User: Which surface of this GIY-YIG nuclease family protein does the nanobody cover?

Target: MAFYLVRARPRRELVAELSHRLEQGEFHQLRPFGHALTHSLQEARWDSAAREAVWEEEDYCTPPLAQERAAVLDRYFENLRVERVREGEGWQQIASLPSLWEPATNPDGEGARP

Starting nanobody: DVQLVESGGGLVQPGGSLRLSCAYSGSISSDNPMDWYRQAPGKERELVAGIEPSARTYADSTNYADSVKGRFTISRDSAKNTVYLQMNSLKPEDTAVYYCNADLWIRNAVRFYWGQGTQVTVSS

A model of the two together, with the target as the first chain:
Amino acid sequence: MAFYLVRARPRRELVAELSHRLEQGEFHQLRPFGHALTHSLQEARWDSAAREAVWEEEDYCTPPLAQERAAVLDRYFENLRVERVREGEGWQQIASLPSLWEPATNPDGEGARP
Amino acid sequence: DVQLVESGGGLVQPGGSLRLSCAYSGSISSDNPMDWYRQAPGKERELVAGIEPSARTYADSTNYADSVKGRFTISRDSAKNTVYLQMNSLKPEDTAVYYCNADLWIRNAVRFYWGQGTQVTVSS
Repeated sequence: MAFYLVRARPRRELVAELSHRLEQGEFHQLRPFGHALTHSLQEARWDSAAREAVWEEEDYCTPPLAQERAAVLDRYFENLRVERVREGEGWQQIASLPSLWEPATNPDGEGARP
Repeated sequence: DVQLVESGGGLVQPGGSLRLSCAYSGSISSDNPMDWYRQAPGKERELVAGIEPSARTYADSTNYADSVKGRFTISRDSAKNTVYLQMNSLKPEDTAVYYCNADLWIRNAVRFYWGQGTQVTVSS
């Protein structure tokens, strides 16, 4: 089992579709990687200088991420690149980056009307 | 509310020129990266040109798809809240709906906003 820091350019016209499918849990049924992929994509970050999505992915196949690409990632992303990391090291490298996603349930207007 | 409104599309002969405009409003400013995309019938959207601020030069940085380099120019007029795409030496393969897109950072997250699109048709 290996971990990768993944960088890819999102296909902007499909970002809303991907967000919706993640919220519906549609990838959980994809064995064995579906739960790991869902977690990684939900926690994906945005590198504004490179204008790329970035996340750490747990790998379940050979070559790395082959099943994840075929089932999900190649539809939603371009120019996907990976760098092997130890578990958690990728998340540490990108911890300061903003989220790819808007927080789903946070009350953004706290301090507004009663 | 964010709004992006494209205009300036139309029918033009090969070799002709058009200038597209993208008027933006709401939380979008000259600090936000903006791009032009296009989508031909039956094809996926593709990036055409981008413009983003550069702190290093105090001027916008631009980039272009290889297929349009030297023919298309992206620019921004911050006083008018408008991004332009000047398209010269138009070819039939430039026929597409052209969309502007903006990156907006809100509460430590990114959102992507699209305009409605404007049709460009290049034919004799």

Advisor: It covers an arginine-bearing patch that includes the target's Arg12, Trp46 and Arg51, plus the loop from Pro98 to Glu102. Numbering is sequential along each chain, without an antibody scheme. All structures and binding effects here are computed and, however believable, remain unmeasured.

User: Each round is compared with the reference, the best design so far. What does Glu52Gln do in the binder's CDR2, where the glutamate only grazes the target's Arg51?

Advisor: The modelled interface improves, making this the reference. Gln52 packs against Arg51 and hydrogen-bonds to it, so a neutral amide seems better placed here than the acid. The binder's Phe112 also gains contact with target Pro10, while its Arg45 and Trp114 leave target Glu13.

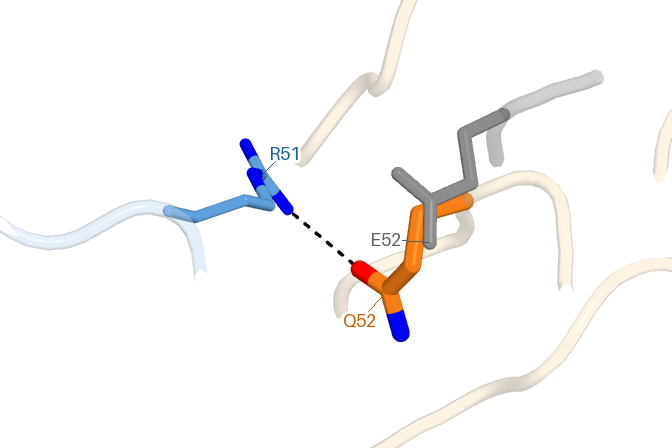
Glu52Gln beside target Arg51, with the old side chain gray, the new one orange and target residues blue. Throughout, dashed lines are the polar contacts of just the one model drawn; the discussion ignores those that don't recur across predictions.

User: What about Asp103Ser with Asn108Ser in CDR3? Asp103 forms salt bridges with target Arg12 and Arg51; Asn108 touches target Pro98 and pairs backbones with Ser99.

Advisor: Together they are predicted to be very harmful, leaving no reliable pose. Losing the acid between two arginines is a plausible cause, though neither substitution is isolated.

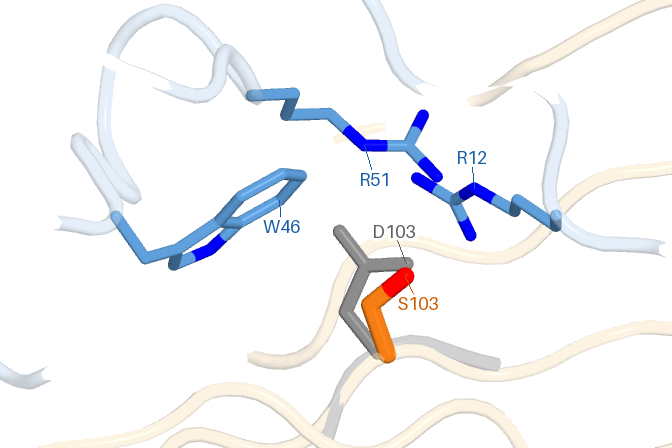
Asp103Ser overlaid on the reference pose, with target Arg12, Trp46 and Arg51.

User: And Ala109Leu? This CDR3 alanine rests against target Ser99 and Glu102.

Advisor: Predicted affinity is far lower, and the binder cannot be placed with confidence. Leucine probably needs more room than this loop allows.

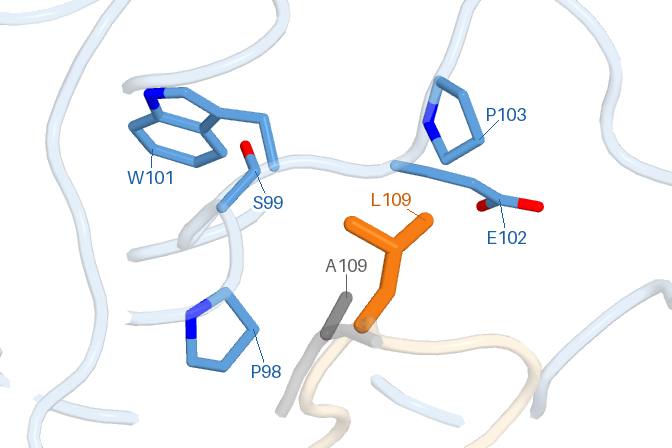
Ala109Leu near target Ser99, Trp101 and Glu102.

User: How does Asn108Gln fare, lengthening the side chain that touches target Pro98?

Advisor: It is predicted to be harmless, with no clear gain, so the reference stays. The Pro98 contact goes, and the binder's Arg45 and Trp114 return to target Glu13. The hydrogen bond to target Ser99 survives, presumably because it uses only backbone atoms.

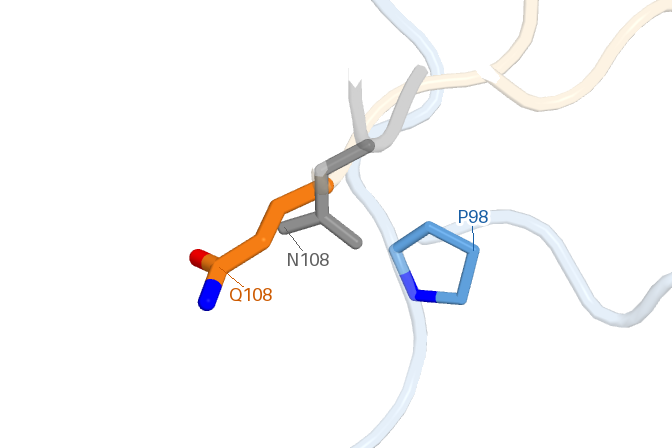
Asn108Gln beside target Pro98.

User: What if Asp103Trp replaces the acid bridging target Arg12 and Arg51?

Advisor: The modelled interface deteriorates sharply, with no dependable pose. Tryptophan can stack on arginine, but here it removes a charge and adds bulk, and either could be responsible.

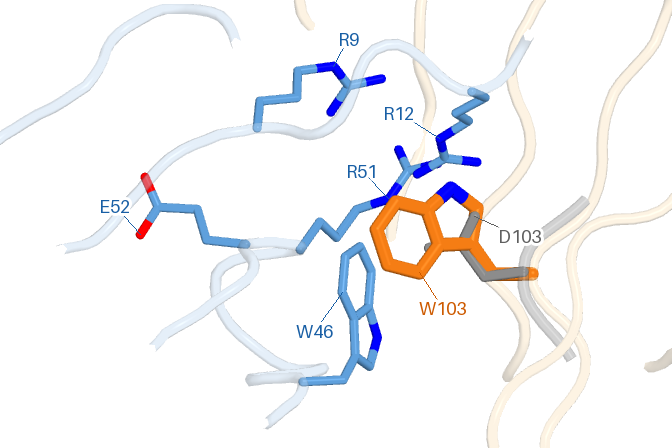
Asp103Trp overlaid on the reference pose, with target Arg9, Arg12, Trp46 and Arg51.

User: In CDR1, Pro33 lies against target Arg51. What does Pro33Asp do?

Advisor: It is predicted to impair binding severely, and no convincing pose emerges. Although an acid could pair with arginine, proline's rigid ring may be needed to shape CDR1.

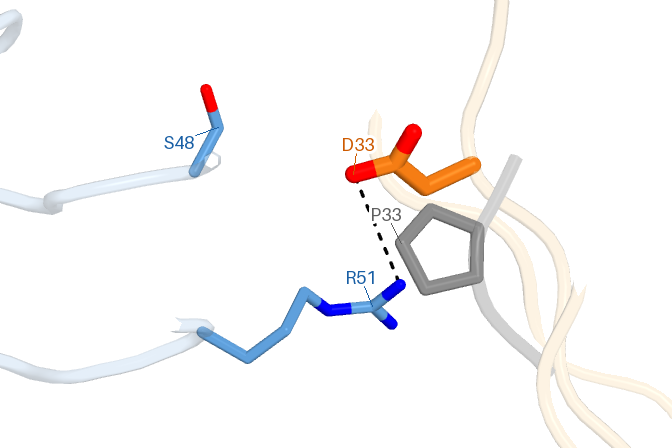
Pro33Asp near target Ser48 and Arg51.

User: Suppose Asp103Ser comes with Phe112Val. Asp103 bridges the two arginines, and Phe112 in CDR3 nestles among target Pro10, Arg12, Val15 and Trp46.

Advisor: Predicted affinity is much lower, without a trustworthy pose. The pair removes both a charge and a large nonpolar surface, so the blame cannot be divided.

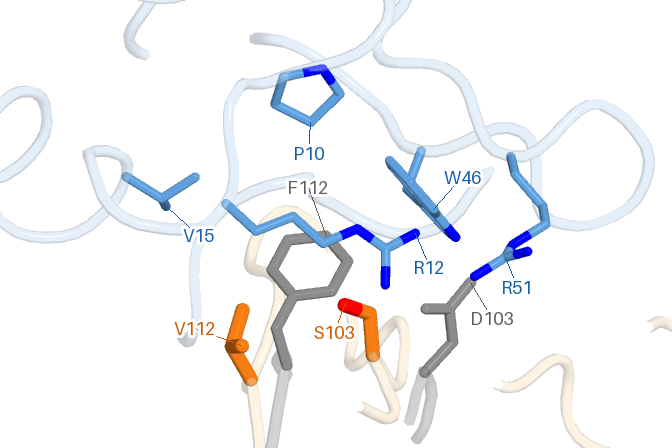
Phe112Val and Asp103Ser overlaid on the reference pose, with target Pro10, Arg12, Val15, Trp46 and Arg51.

User: And Met34Arg with Asn108Val? Met34 in CDR1 hardly reaches target Arg51, while Asn108 meets target Pro98 and Ser99.

Advisor: This pair is predicted to be harmful. Arg34 still only brushes Arg51, and Val108 keeps the backbone bond but leaves Pro98. Binder Glu44 loses its salt bridge to target Arg11, Gln52 its hydrogen bond to Arg51, and Phe112 its contact with Pro10. Positive charge near an arginine may be unwelcome, but valine could also contribute.

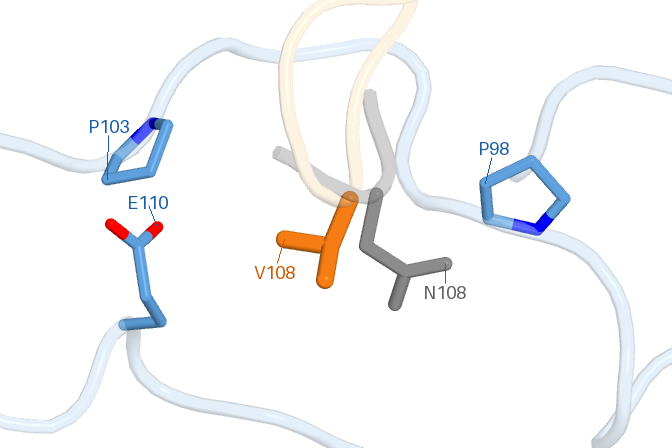
Asn108Val near target Pro98, Pro103 and Glu110.

User: Gln52 packs and hydrogen-bonds with target Arg51. What happens with Gln52Tyr?

Advisor: The modelled interface deteriorates greatly, and the pose becomes uncertain. The stiff ring probably cannot fit where the slimmer glutamate and glutamine do.

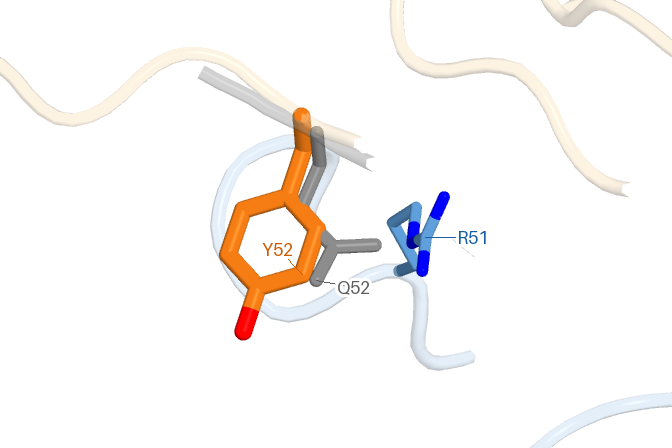
Gln52Tyr beside target Arg51.

User: What of Leu104Val with Arg111His in CDR3? Leu104 has no lasting target contact; Arg111 lies against target Glu102 and forms a salt bridge with it.

Advisor: They are predicted to improve binding, and both enter the reference. Val104 remains out of steady contact, His111 packs against Glu102, and the binder's Arg107 takes over the salt bridge. That handover may help, though valine might also adjust the loop.

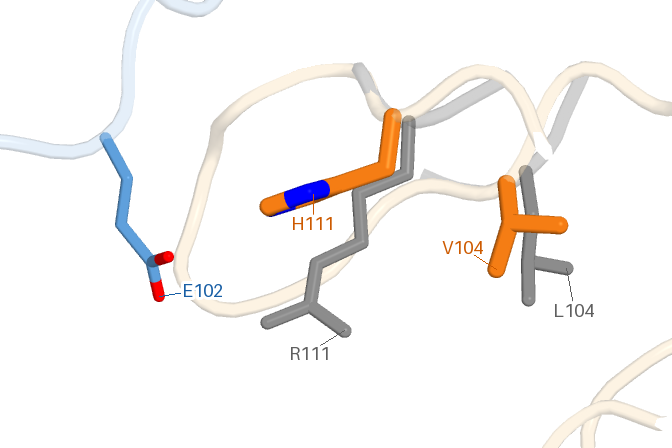
Arg111His and Leu104Val, with target Glu102.

User: How about Trp105Ile, replacing the CDR3 ring that rests on target Ser48?

Advisor: Predicted affinity is higher, so isoleucine joins the reference. It contacts target Pro98 instead, whose nonpolar ring likely suits a compact, branched side chain.

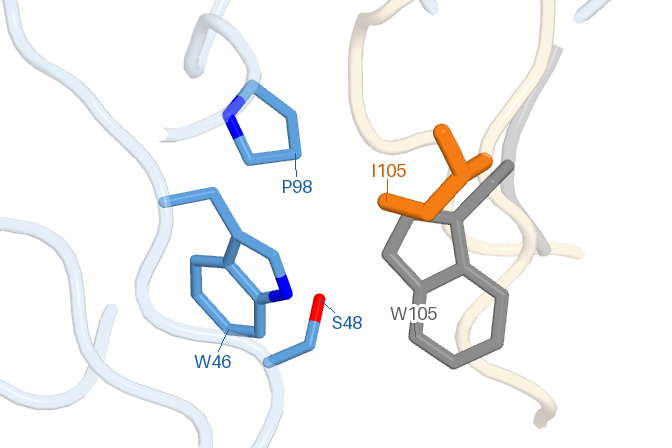
Trp105Ile near target Trp46, Ser48 and Pro98.

User: On this reference, Pro33 still touches target Arg51. How does Pro33Asp fare now?

Advisor: It is predicted to be harmful, though less drastically than before. Asp33 packs against Arg51 and forms a salt bridge, but the binder's Gln52 loses its hydrogen bond to that arginine. The new ion pair apparently cannot repay that loss and the missing proline.

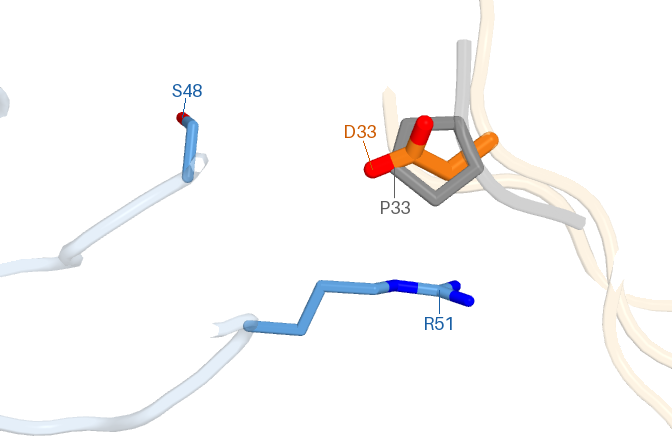
Pro33Asp with target Ser48 and Arg51.

User: What does Phe112His do to the ring among target Pro10, Arg12, Val15 and Trp46?

Advisor: It is predicted to impair binding greatly, leaving no credible pose. Histidine is smaller and more polar, probably a poor match for this largely nonpolar pocket.

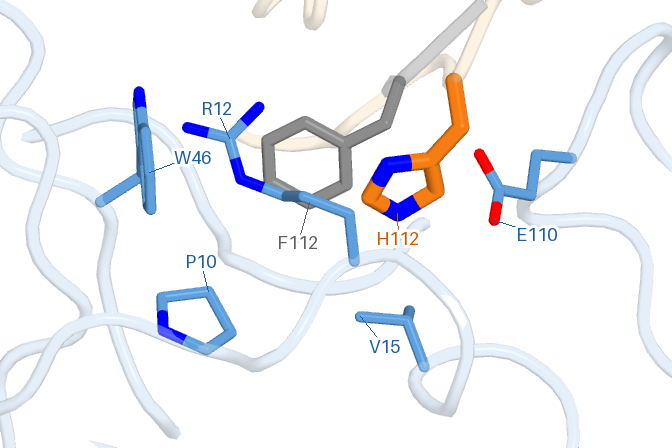
Phe112His overlaid on the reference pose, with target Pro10, Arg12, Val15 and Trp46.

User: And Phe112Lys, in the same pocket?

Advisor: Predicted affinity is far lower, again with no settled pose. Lysine lacks the flat ring and would likely bury a positive charge beside target Arg12.

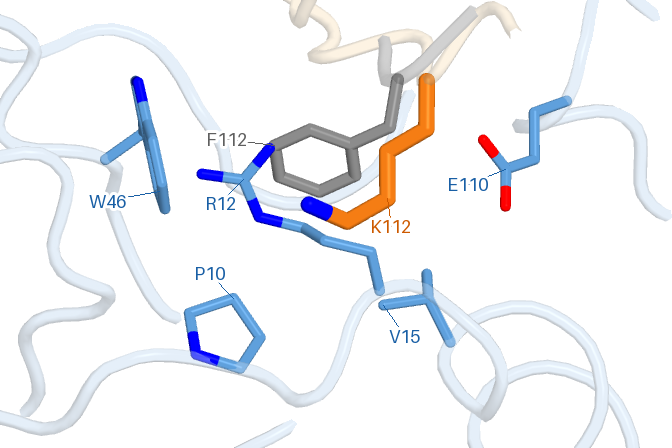
Phe112Lys overlaid on the reference pose, with target Pro10, Arg12, Val15 and Trp46.

User: What about Phe112Leu there, together with Arg107Ser at the CDR3 salt bridge to target Glu102?

Advisor: The modelled interface deteriorates drastically, and placement is unreliable. Leucine may fill the pocket poorly, but serine also cannot keep the salt bridge, so the cause is unresolved.

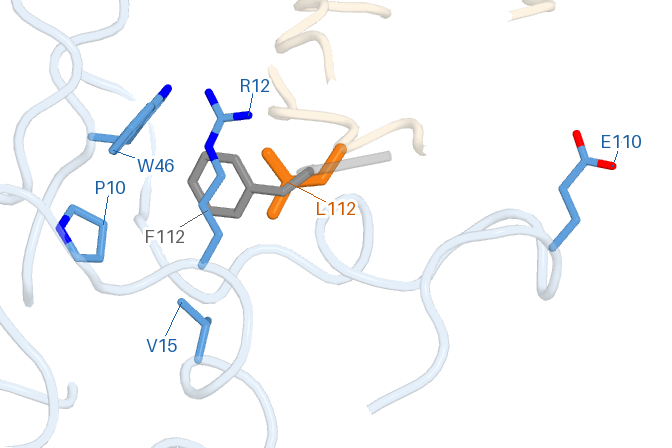
Phe112Leu among target Pro10, Arg12, Val15 and Trp46.

User: Phe112Tyr adds a hydroxyl to the ring in that pocket. What follows?

Advisor: It is predicted to be very harmful, with no well-defined pose. The pocket seemingly offers the hydroxyl no room or no partner.

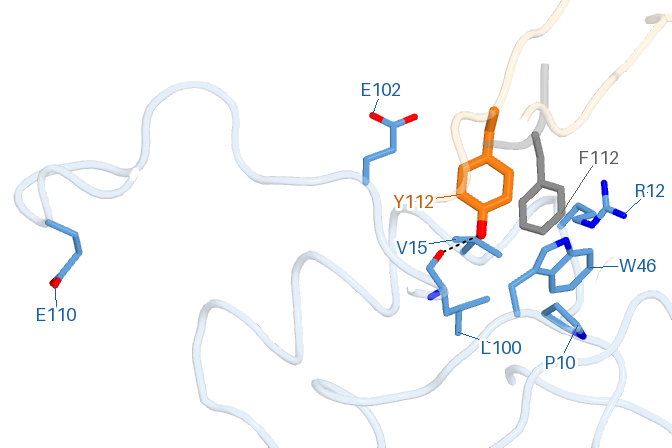
Phe112Tyr with target Pro10, Arg12, Val15, Trp46 and Leu100.

User: And Tyr113Gly, at a CDR3 position with no persistent target contact?

Advisor: Predicted affinity is lower. Gly113 makes no steady contact either, and binder Asp103 gains one with target Trp46. However, two salt bridges disappear: binder Asp35 to target Arg9, and binder Arg107 to target Glu102. Glycine may loosen the loop.

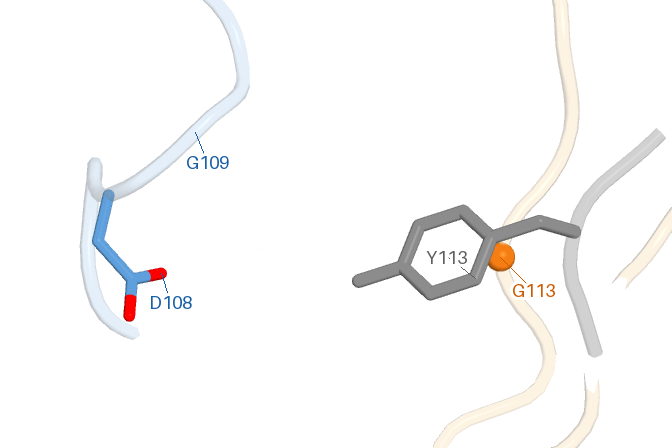
Tyr113Gly with target Asp108 and Gly109.

User: Which design comes out best?

Advisor: The one carrying Glu52Gln, Leu104Val, Trp105Ile and Arg111His. Its interface is confidently modelled, and its predicted affinity is far higher than the starting nanobody's.

Final sequence: DVQLVESGGGLVQPGGSLRLSCAYSGSISSDNPMDWYRQAPGKERELVAGIQPSARTYADSTNYADSVKGRFTISRDSAKNTVYLQMNSLKPEDTAVYYCNADVIIRNAVHFYWGQGTQVTVSS

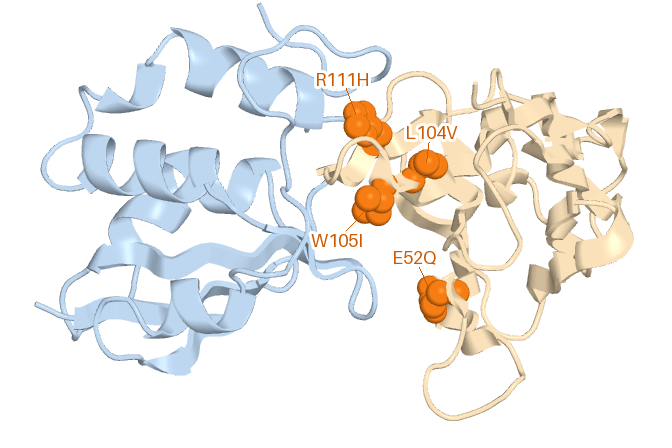
The final complex, with the target pale blue, the binder pale orange and side chains that differ from the start as orange spheres.

User: So what does this target want from a binder?

Advisor: The predictions favor acids at binder positions 35 and 103 facing target Arg12 and Arg51, with Pro33 and a neutral Gln52 beside Arg51. They favor phenylalanine at 112 in the pocket of target Pro10, Arg12, Val15 and Trp46; every variant replacing it fares far worse.

Along the target's loop, they favor binder Ile105 against Pro98, a small Ala109, and backbone hydrogen bonds from positions 108 and 110 to Ser99, with asparagine or glutamine at 108. Binder Arg107 and His111 attend target Glu102, although histidine's benefit appears only together with Val104.

They argue against bulky replacements at 52, 103 and 109, polar groups at 112, glycine at 113, and aspartate at 33, even when it gains a salt bridge.